Shaping a nanobody against ribosomal protein uL29

A methionine at the very start of the chain marks this site on uL29, a large ribosomal subunit protein from Saprospira. Its oily side chain lies near a helical face bearing small alanines and a string of negatively charged glutamates.

Target sequence: MDKIKATSMTDEQLREALEQAETALHEMVYQHNVSALARPSDLKLARKNIARIKTELRARELKQLEEAGDLKRDRIRARRKKK

The binder is a 126-residue nanobody, which starts as: QVQLVESGGGPVEAGGSLRLSCAASGRTYFIYAMAWFRQAPGKEREFLSVLKRVRGRISIADSVKGRFTMSRDPAKITVYLQMNGLKPEDTAVYYCAATSDFQILGLRPSEDYADWGQGTQVTVSS

Predicted structure:
């Protein structure tokens, strides 16, 4: 698993990548506890990729909320202008 | 760091069926997609099918659609290729391949796959 380039991915690609990274992390923790098969660098990479994906998804969510707030303000100004 | 082992190949008469298996072992936790390819003598490797592991999505090449189906064992990192209505032109070495790079969009070119099995021979007699 390579370092993710979250900003270049669609929302659907990010959600799929998150499921993949979380599944991989779960399996790594299990395999490490049973046989020490998982490498520490793989655990670190998976955790970092999960954080990157979640940060990008949250940033997109906040931008959508900000745009919705802007549209609400525009409608309020439009009503005042008719007076 | 992933080992892939194909099995289930062999001789079969035209019209017959075979089921190929591919088992993954080693550090399998990053596997994103597993695929089947084949290579006939003197030809390039031909994409047959791919399965994305987490969401289970399957894509299959038009040339074998309706005759070949791909599936997986839900409990294991094992994929299958069910081949029905086999023809002499299906004679080839069949390969299992895997990639851990989930940023790849295509998943059809052989270059997208880093891990390969040794192959299993399928020979269809007329």
């Amino acid at each position: 698993m390579d370092k993710i380039k979250a900003t270049s991915m669609t929302d659907e690609q990010l959600r799929e990548a998150l499921e993949q990274a979380e599944t991989a992390l779960h399996e790594m923790v299990y395999q490490h506890n049973v046989s020490a098969l998982a490498r520490p660098s793989d655990l670190k990479l998976a955790r970092k990729n999960i954080a990157r994906i979640k940060t990008e998804l949250r940033a997109r969510e906040l931008k959508q909320l900000e745009e919705a707030g802007d549209l609400k303000r525009d409608r309020i100004r439009a009503r005042r202008k008719k007076k | 760091q992933v080992q892939l082992v194909e099995s289930g190949g062999g001789p079969v008469e035209a019209g017959g069926s075979l089921r190929l298996s591919c088992a993954a072992s080693g550090r399998t936790y990053f596997i994103y997609a597993m695929a089947w390819f084949r290579q006939a003598p003197g030809k390039e490797r031909e994409f047959l099918s791919v399965l994305k592991r987490v969401r289970g999505r399957i894509s299959i090449a038009d040339s074998v659609k309706g005759r070949f189906t791909m599936s997986r064992d839900p409990a294991k990192i094992t994929v299958y290729l069910q081949m029905n209505g086999l023809k002499p032109e299906d004679t080839a070495v069949y390969y299992c391949a895997a990639t851990s790079d989930f940023q790849i969009l295509g998943l059809r070119p052989s270059e997208d796959y880093a891990d390969w099995g040794q192959g299993t021979q399928v020979t269809v007699s007329s």

All structures and binding outcomes here are calculated, and none is measured. Numbering is sequential along each chain, not by an antibody scheme, and CDR1, CDR2 and CDR3 are the nanobody's binding loops. Each candidate is made from the best design so far, initially the starting nanobody, and is compared with it.

Problem: What does L105P do in CDR3?

Solution: Computed binding stays about level, and the change is not kept. Leucine rests against target Q13, whereas proline finds no lasting partner. Binder K52 also loses its salt bridge to target E16, so neither contact appears decisive here.

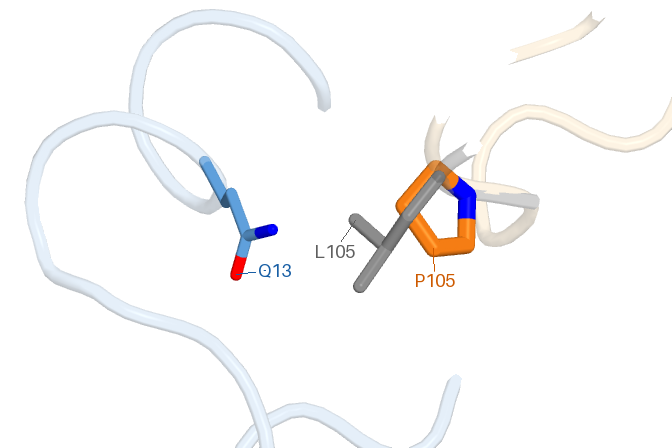
L105P beside target Q13, with the old side chain gray, the new one orange and target residues blue. The close-ups each come from a single predicted structure, whose polar contacts are dashed; the description keeps to bonds found in a majority of the models.

Problem: How does K52R in CDR2 fare?

Solution: The calculation has no real preference, so lysine stays. Both side chains are positive, but lysine forms a salt bridge with target E16 while arginine only grazes it. Binder Q103 also loses a hydrogen bond to the backbone of target K3, at no evident cost.

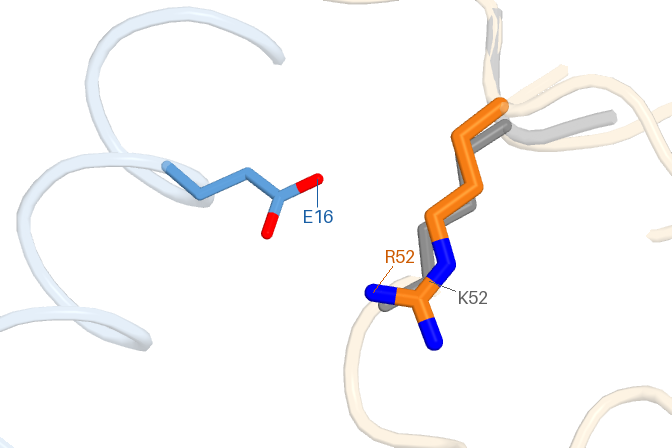
K52R beside target E16.

Problem: What follows from R27S in CDR1?

Solution: Computed binding goes down, and arginine is retained. It lies against target L37 and R39 and hydrogen-bonds to the L37 backbone, despite sharing R39's positive charge. The serine candidate cannot be placed reliably on the target. Arginine's long, flexible side chain may help seat this loop.

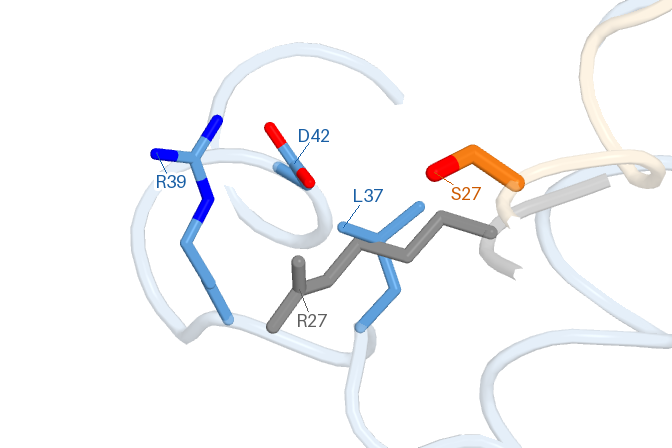
R27S with target L37, R39 and D42.

Problem: What is the effect of V54Y in CDR2?

Solution: This candidate underperforms in silico and is dropped. Valine nestles against target E19 and Q20, while the tyrosine version has no dependable modelled position. A compact nonpolar group probably fits this stretch of helix better than a large ring.

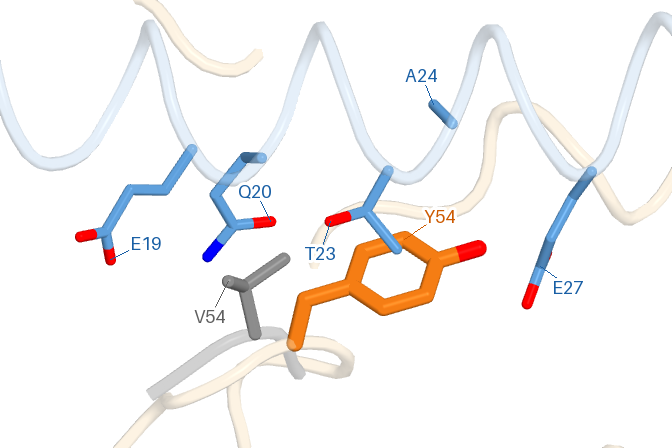
V54Y with target E19, Q20, T23, A24 and E27.

Problem: Does L105F in CDR3 alter predicted binding?

Solution: Hardly at all, and leucine remains. Phenylalanine keeps the contact with target Q13 and also reaches target M9. An aromatic ring is a reasonable neighbor for methionine, but touching more surface brings no computed advantage here.

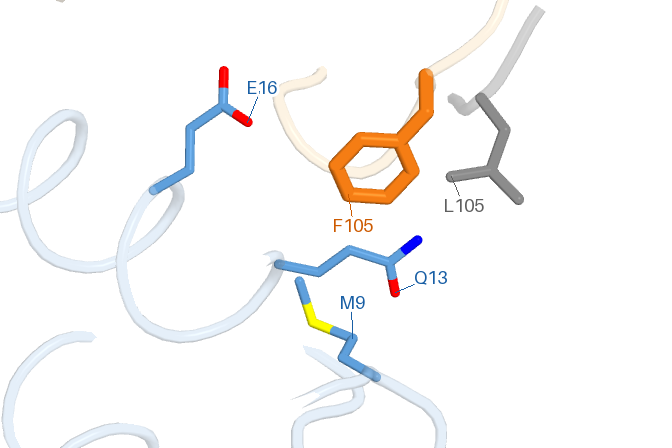
L105F with target M9, Q13 and E16.

Problem: What happens when I31S, R55Y and D101I, one in each loop, come together?

Solution: The combination is disfavored by the calculation and set aside. Beforehand, the binder's I31 backbone hydrogen-bonds to target Q20, binder R55 forms salt bridges with target E12 and E19 while lying along E16, and binder D101 sits near the like-charged target D2. The new arrangement is uncertain. Removing a positive charge from among glutamates is a plausible cause, but no change is tested alone.

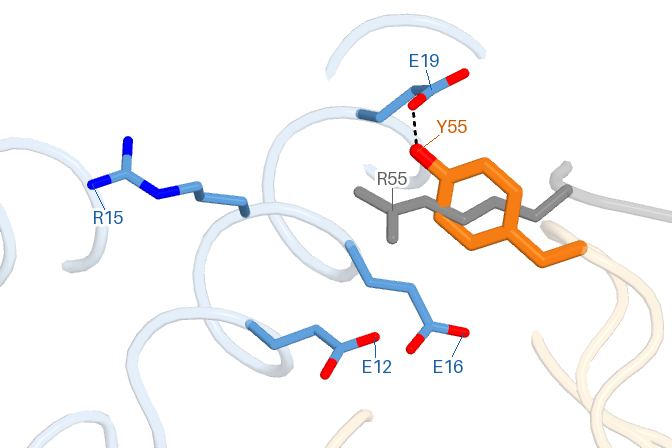
R55Y with target E12, R15, E16 and E19.

Problem: How does the design respond to F102Y in CDR3?

Solution: It performs about equally in silico, so the change is not adopted. Phenylalanine contacts target M1, I4 and A17. Tyrosine keeps these, adds target Q20 and A21, and hydrogen-bonds to target N49. Elsewhere, binder R27 gains a salt bridge to target D42, and binder Q103 loses its bond to the target K3 backbone. The cost of taking a hydroxyl out of water may offset the gains.

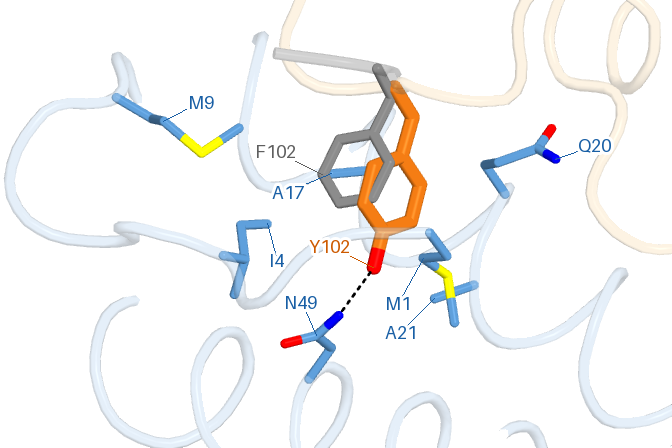
F102Y with target M1, I4, A17, Q20, A21 and N49.

Problem: What comes of combining Y29Q and F30P in CDR1 with Q103E in CDR3?

Solution: Computed binding goes down sharply, and none of these is kept. The original rings together cover target M1, A24, M28, A38 and D42, with binder Y29 hydrogen-bonding to D42. Binder Q103 bonds to the target backbone at K3 and K5. No trustworthy complex emerges for the candidate. Losing both rings probably strips away much nonpolar contact, and proline may distort the loop, though the blame cannot be divided.

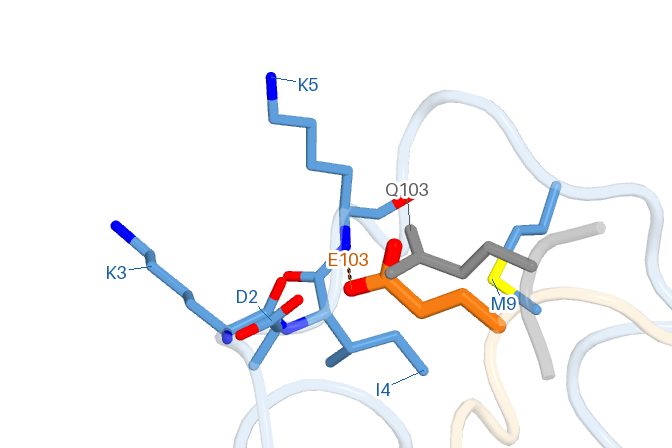
Q103E with target D2, K3, I4, K5 and M9.

Problem: What does V54N do in CDR2?

Solution: It gives a poorer predicted binder, so valine stays against target E19 and Q20. The candidate's placement is too uncertain to describe new contacts. Asparagine is close to valine in size but polar, which, alongside the tyrosine result, suggests that this position prefers a side chain both small and nonpolar.

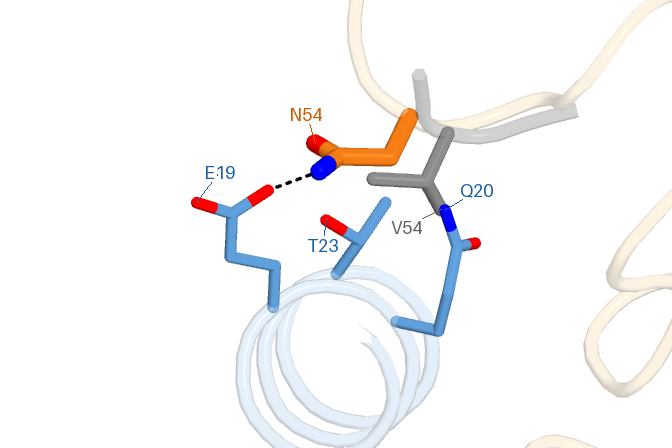
V54N with target E19, Q20 and T23.

Problem: How do Y32F, K52R and F102L, one in each loop, fare together?

Solution: Computed binding goes up, and this becomes the best design so far, with all three changes carried forward. Binder Y32 touches only target Q20, whereas F32 also reaches M1 and A24. Binder L102 keeps target M1, I4 and A17 and adds A21 and N49. Binder R52 preserves the salt bridge to target E16.

Elsewhere, binder Q103 trades its bond to target K3 for one to S8, binder I31 loses its bond to target Q20, and binder D101 no longer sits close to target D2. A better nonpolar fit around the methionine and alanines is a likely explanation. K52R alone was neutral, but no single change can take the credit.

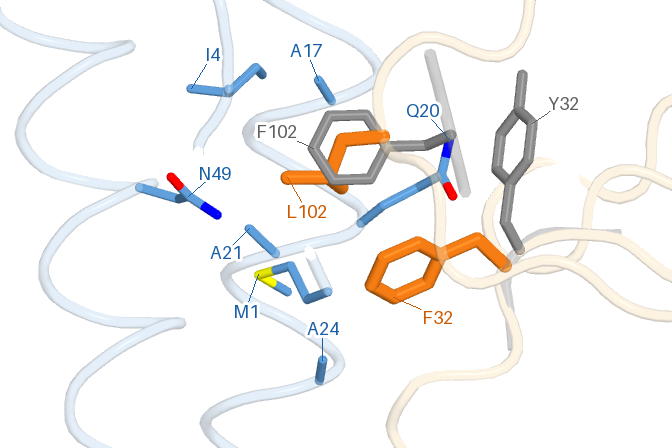
F102L and Y32F with target M1, I4, A17, Q20, A21, A24 and N49.

Problem: What is the effect of R27Y in CDR1?

Solution: The candidate is a far poorer predicted binder and is discarded. Tyrosine merely brushes target R39 and gives up arginine's contacts with target L37. Nearby, binder Y29 loses its hold on target D42 and its hydrogen bond to the R39 backbone. With both serine and tyrosine disfavored, arginine seems to support the seating of the surrounding loop.

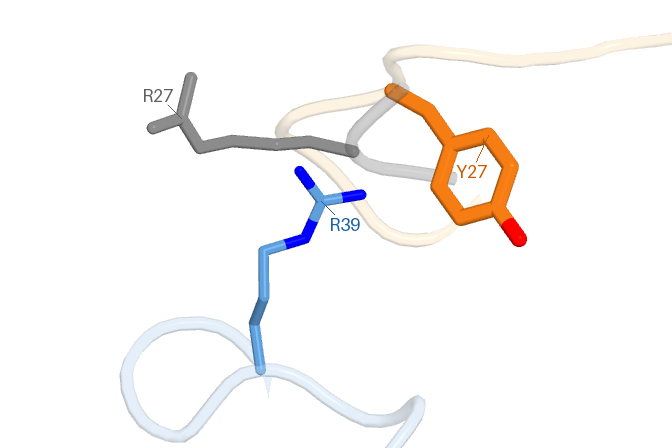
R27Y near target R39, with the old binder laid onto the new pose.

Problem: Where does Q103D in CDR3 leave the design?

Solution: Computed binding is essentially unchanged, and glutamine stays. It touches target I4 and M9 and hydrogen-bonds to target S8 and the K5 backbone, while the shorter aspartate keeps only M9. Binder R27 and Y29 lose their bonds to the target backbone, so those bonds alone seem dispensable. Gains elsewhere, including binder I31 bonding again to target Q20, may compensate.

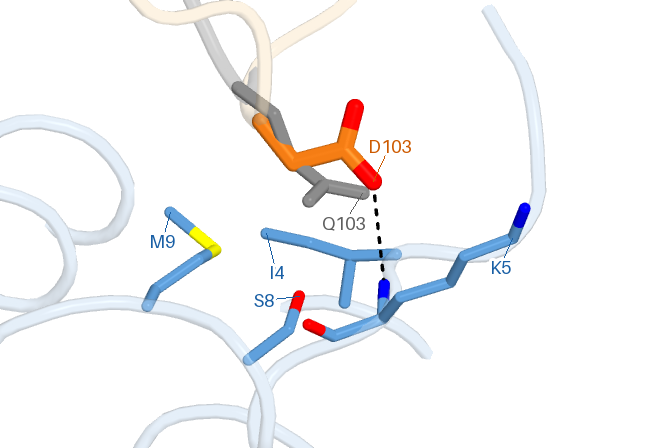
Q103D with target I4, K5, S8 and M9.

Problem: What follows from R57I in CDR2?

Solution: The candidate outperforms the best design so far in silico and takes its place, so I57 is carried forward. Arginine, which forms a salt bridge with target E16 in the starting design, by now only skims E12 and E16. Isoleucine has no persistent contact with the target. The contacts do not explain the gain.

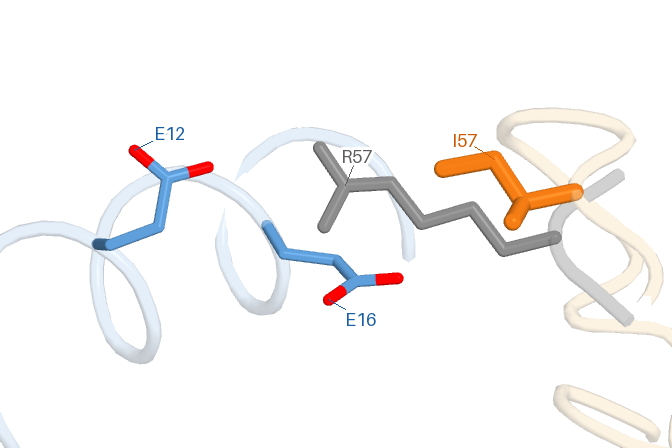
R57I with target E12 and E16.

Problem: How does L102M in CDR3 fare?

Solution: It is computed to be unfavorable, and leucine is retained. Methionine still meets target M1, I4, A17 and Q20 but misses A21 and N49. Binder F32 also shifts from target M1 and A24 toward E16. Branched leucine may fit this patch and support the neighboring ring better. Reach alone seems insufficient, since tyrosine also met A21 and N49 without benefit.

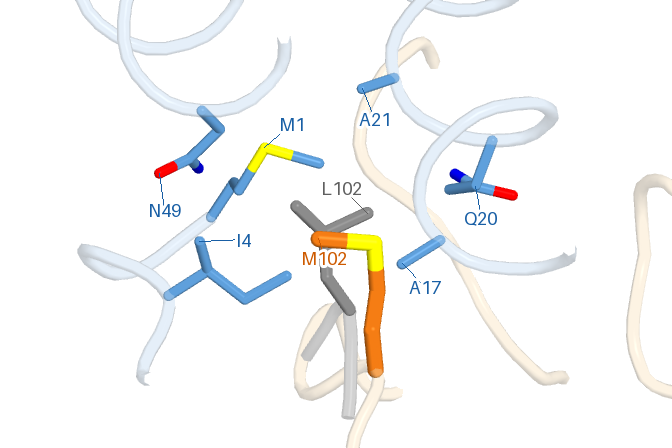
L102M with target M1, I4, A17, Q20, A21 and N49.

Problem: What happens with F30Y in CDR1 plus Q103S and P109L in CDR3?

Solution: The calculation disfavors the set, and it is dropped. Binder Y30 gains a hydrogen bond to target D42 but leaves A24. Binder S103 stays against target M9 and bonds through its backbone to Q13, while glutamine's bond to target S8 disappears. Binder F32 also loses target M1. Position 109 has no stable target contact either way, so any effect there is presumably through loop shape.

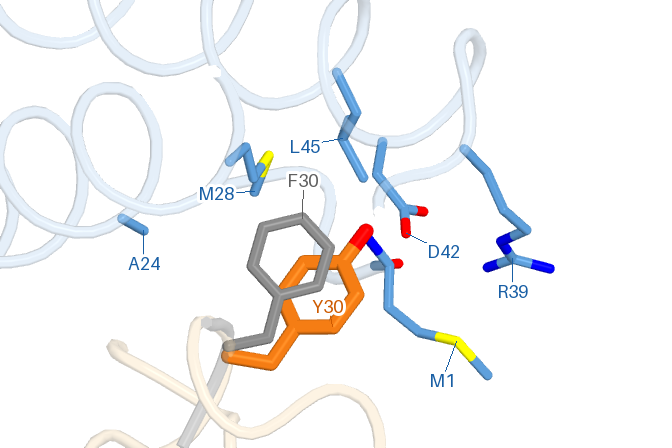
F30Y with target M1, A24, M28, R39, D42 and L45.

Problem: What does F30Y do by itself?

Solution: It is computed to be roughly neutral, and phenylalanine stays. Either ring contacts target M1, M28 and D42, and tyrosine again exchanges target A24 for a hydrogen bond to D42. Binder R27, Y29 and S100 lose bonds to the target backbone, while the binder's L102 backbone gains one to target Q20. The previous candidate's decline therefore probably involves Q103S, P109L or an interplay among its changes.

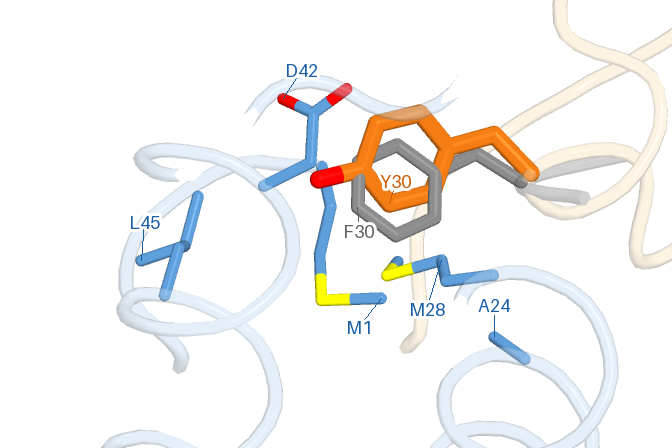
F30Y with target M1, A24, M28, D42 and L45.

Problem: What comes of R52K in CDR2 with Q103G and L105T in CDR3?

Solution: This candidate underperforms in silico and is not kept. Binder K52 maintains the salt bridge to target E16, and T105 meets target Q13 more fully than leucine does. Glycine loses glutamine's bond to target S8 and scarcely reaches M9, while binder F32 slips off target M1. A looser CDR3 could be responsible, though the glycine change is not isolated.

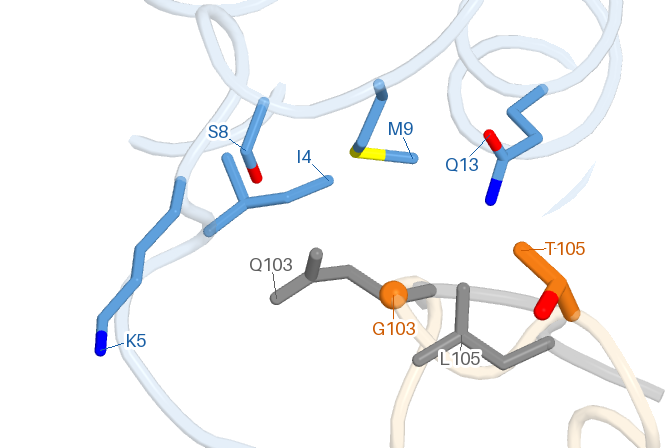
Q103G and L105T with target I4, K5, S8, M9 and Q13.

The best design overall carries Y32F, K52R, R57I and F102L. It is a far better predicted binder than the start, with moderate confidence in its modelled interface.

Final sequence: QVQLVESGGGPVEAGGSLRLSCAASGRTYFIFAMAWFRQAPGKEREFLSVLRRVRGIISIADSVKGRFTMSRDPAKITVYLQMNGLKPEDTAVYYCAATSDLQILGLRPSEDYADWGQGTQVTVSS

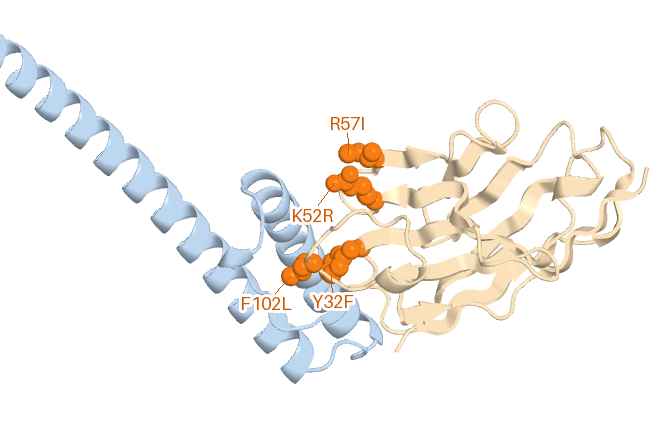
The final complex, with the target pale blue, the binder pale orange and side chains that differ from the start as orange spheres.

Against this target, the predictions favor nonpolar cover over M1, I4, M28 and the helix alanines A17, A21 and A24. Binder F30, F32 and L102 supply it, although the last two were only introduced together. Position 30 tolerates tyrosine, while methionine at 102 is disfavored. Beside this patch, the calculations prefer arginine at binder 27, by target L37 and R39, with binder Y29 hydrogen-bonding to target D42.

Along the acidic helix, the favored design pairs binder R52 with target E16, binder R53 with target E27, and binder R55 with target E12 and E19. Lysine can also form the bridge from 52. Positive charge is not preferred everywhere, as isoleucine is favored at 57 and compact valine at 54. Binder positions 103 and 105 tolerate the single changes tried. The predictions argue against serine or tyrosine at 27, against bulky or polar side chains at 54 and, on the weaker evidence of combined changes, against removing the rings at 29 and 30 or the charge at 55.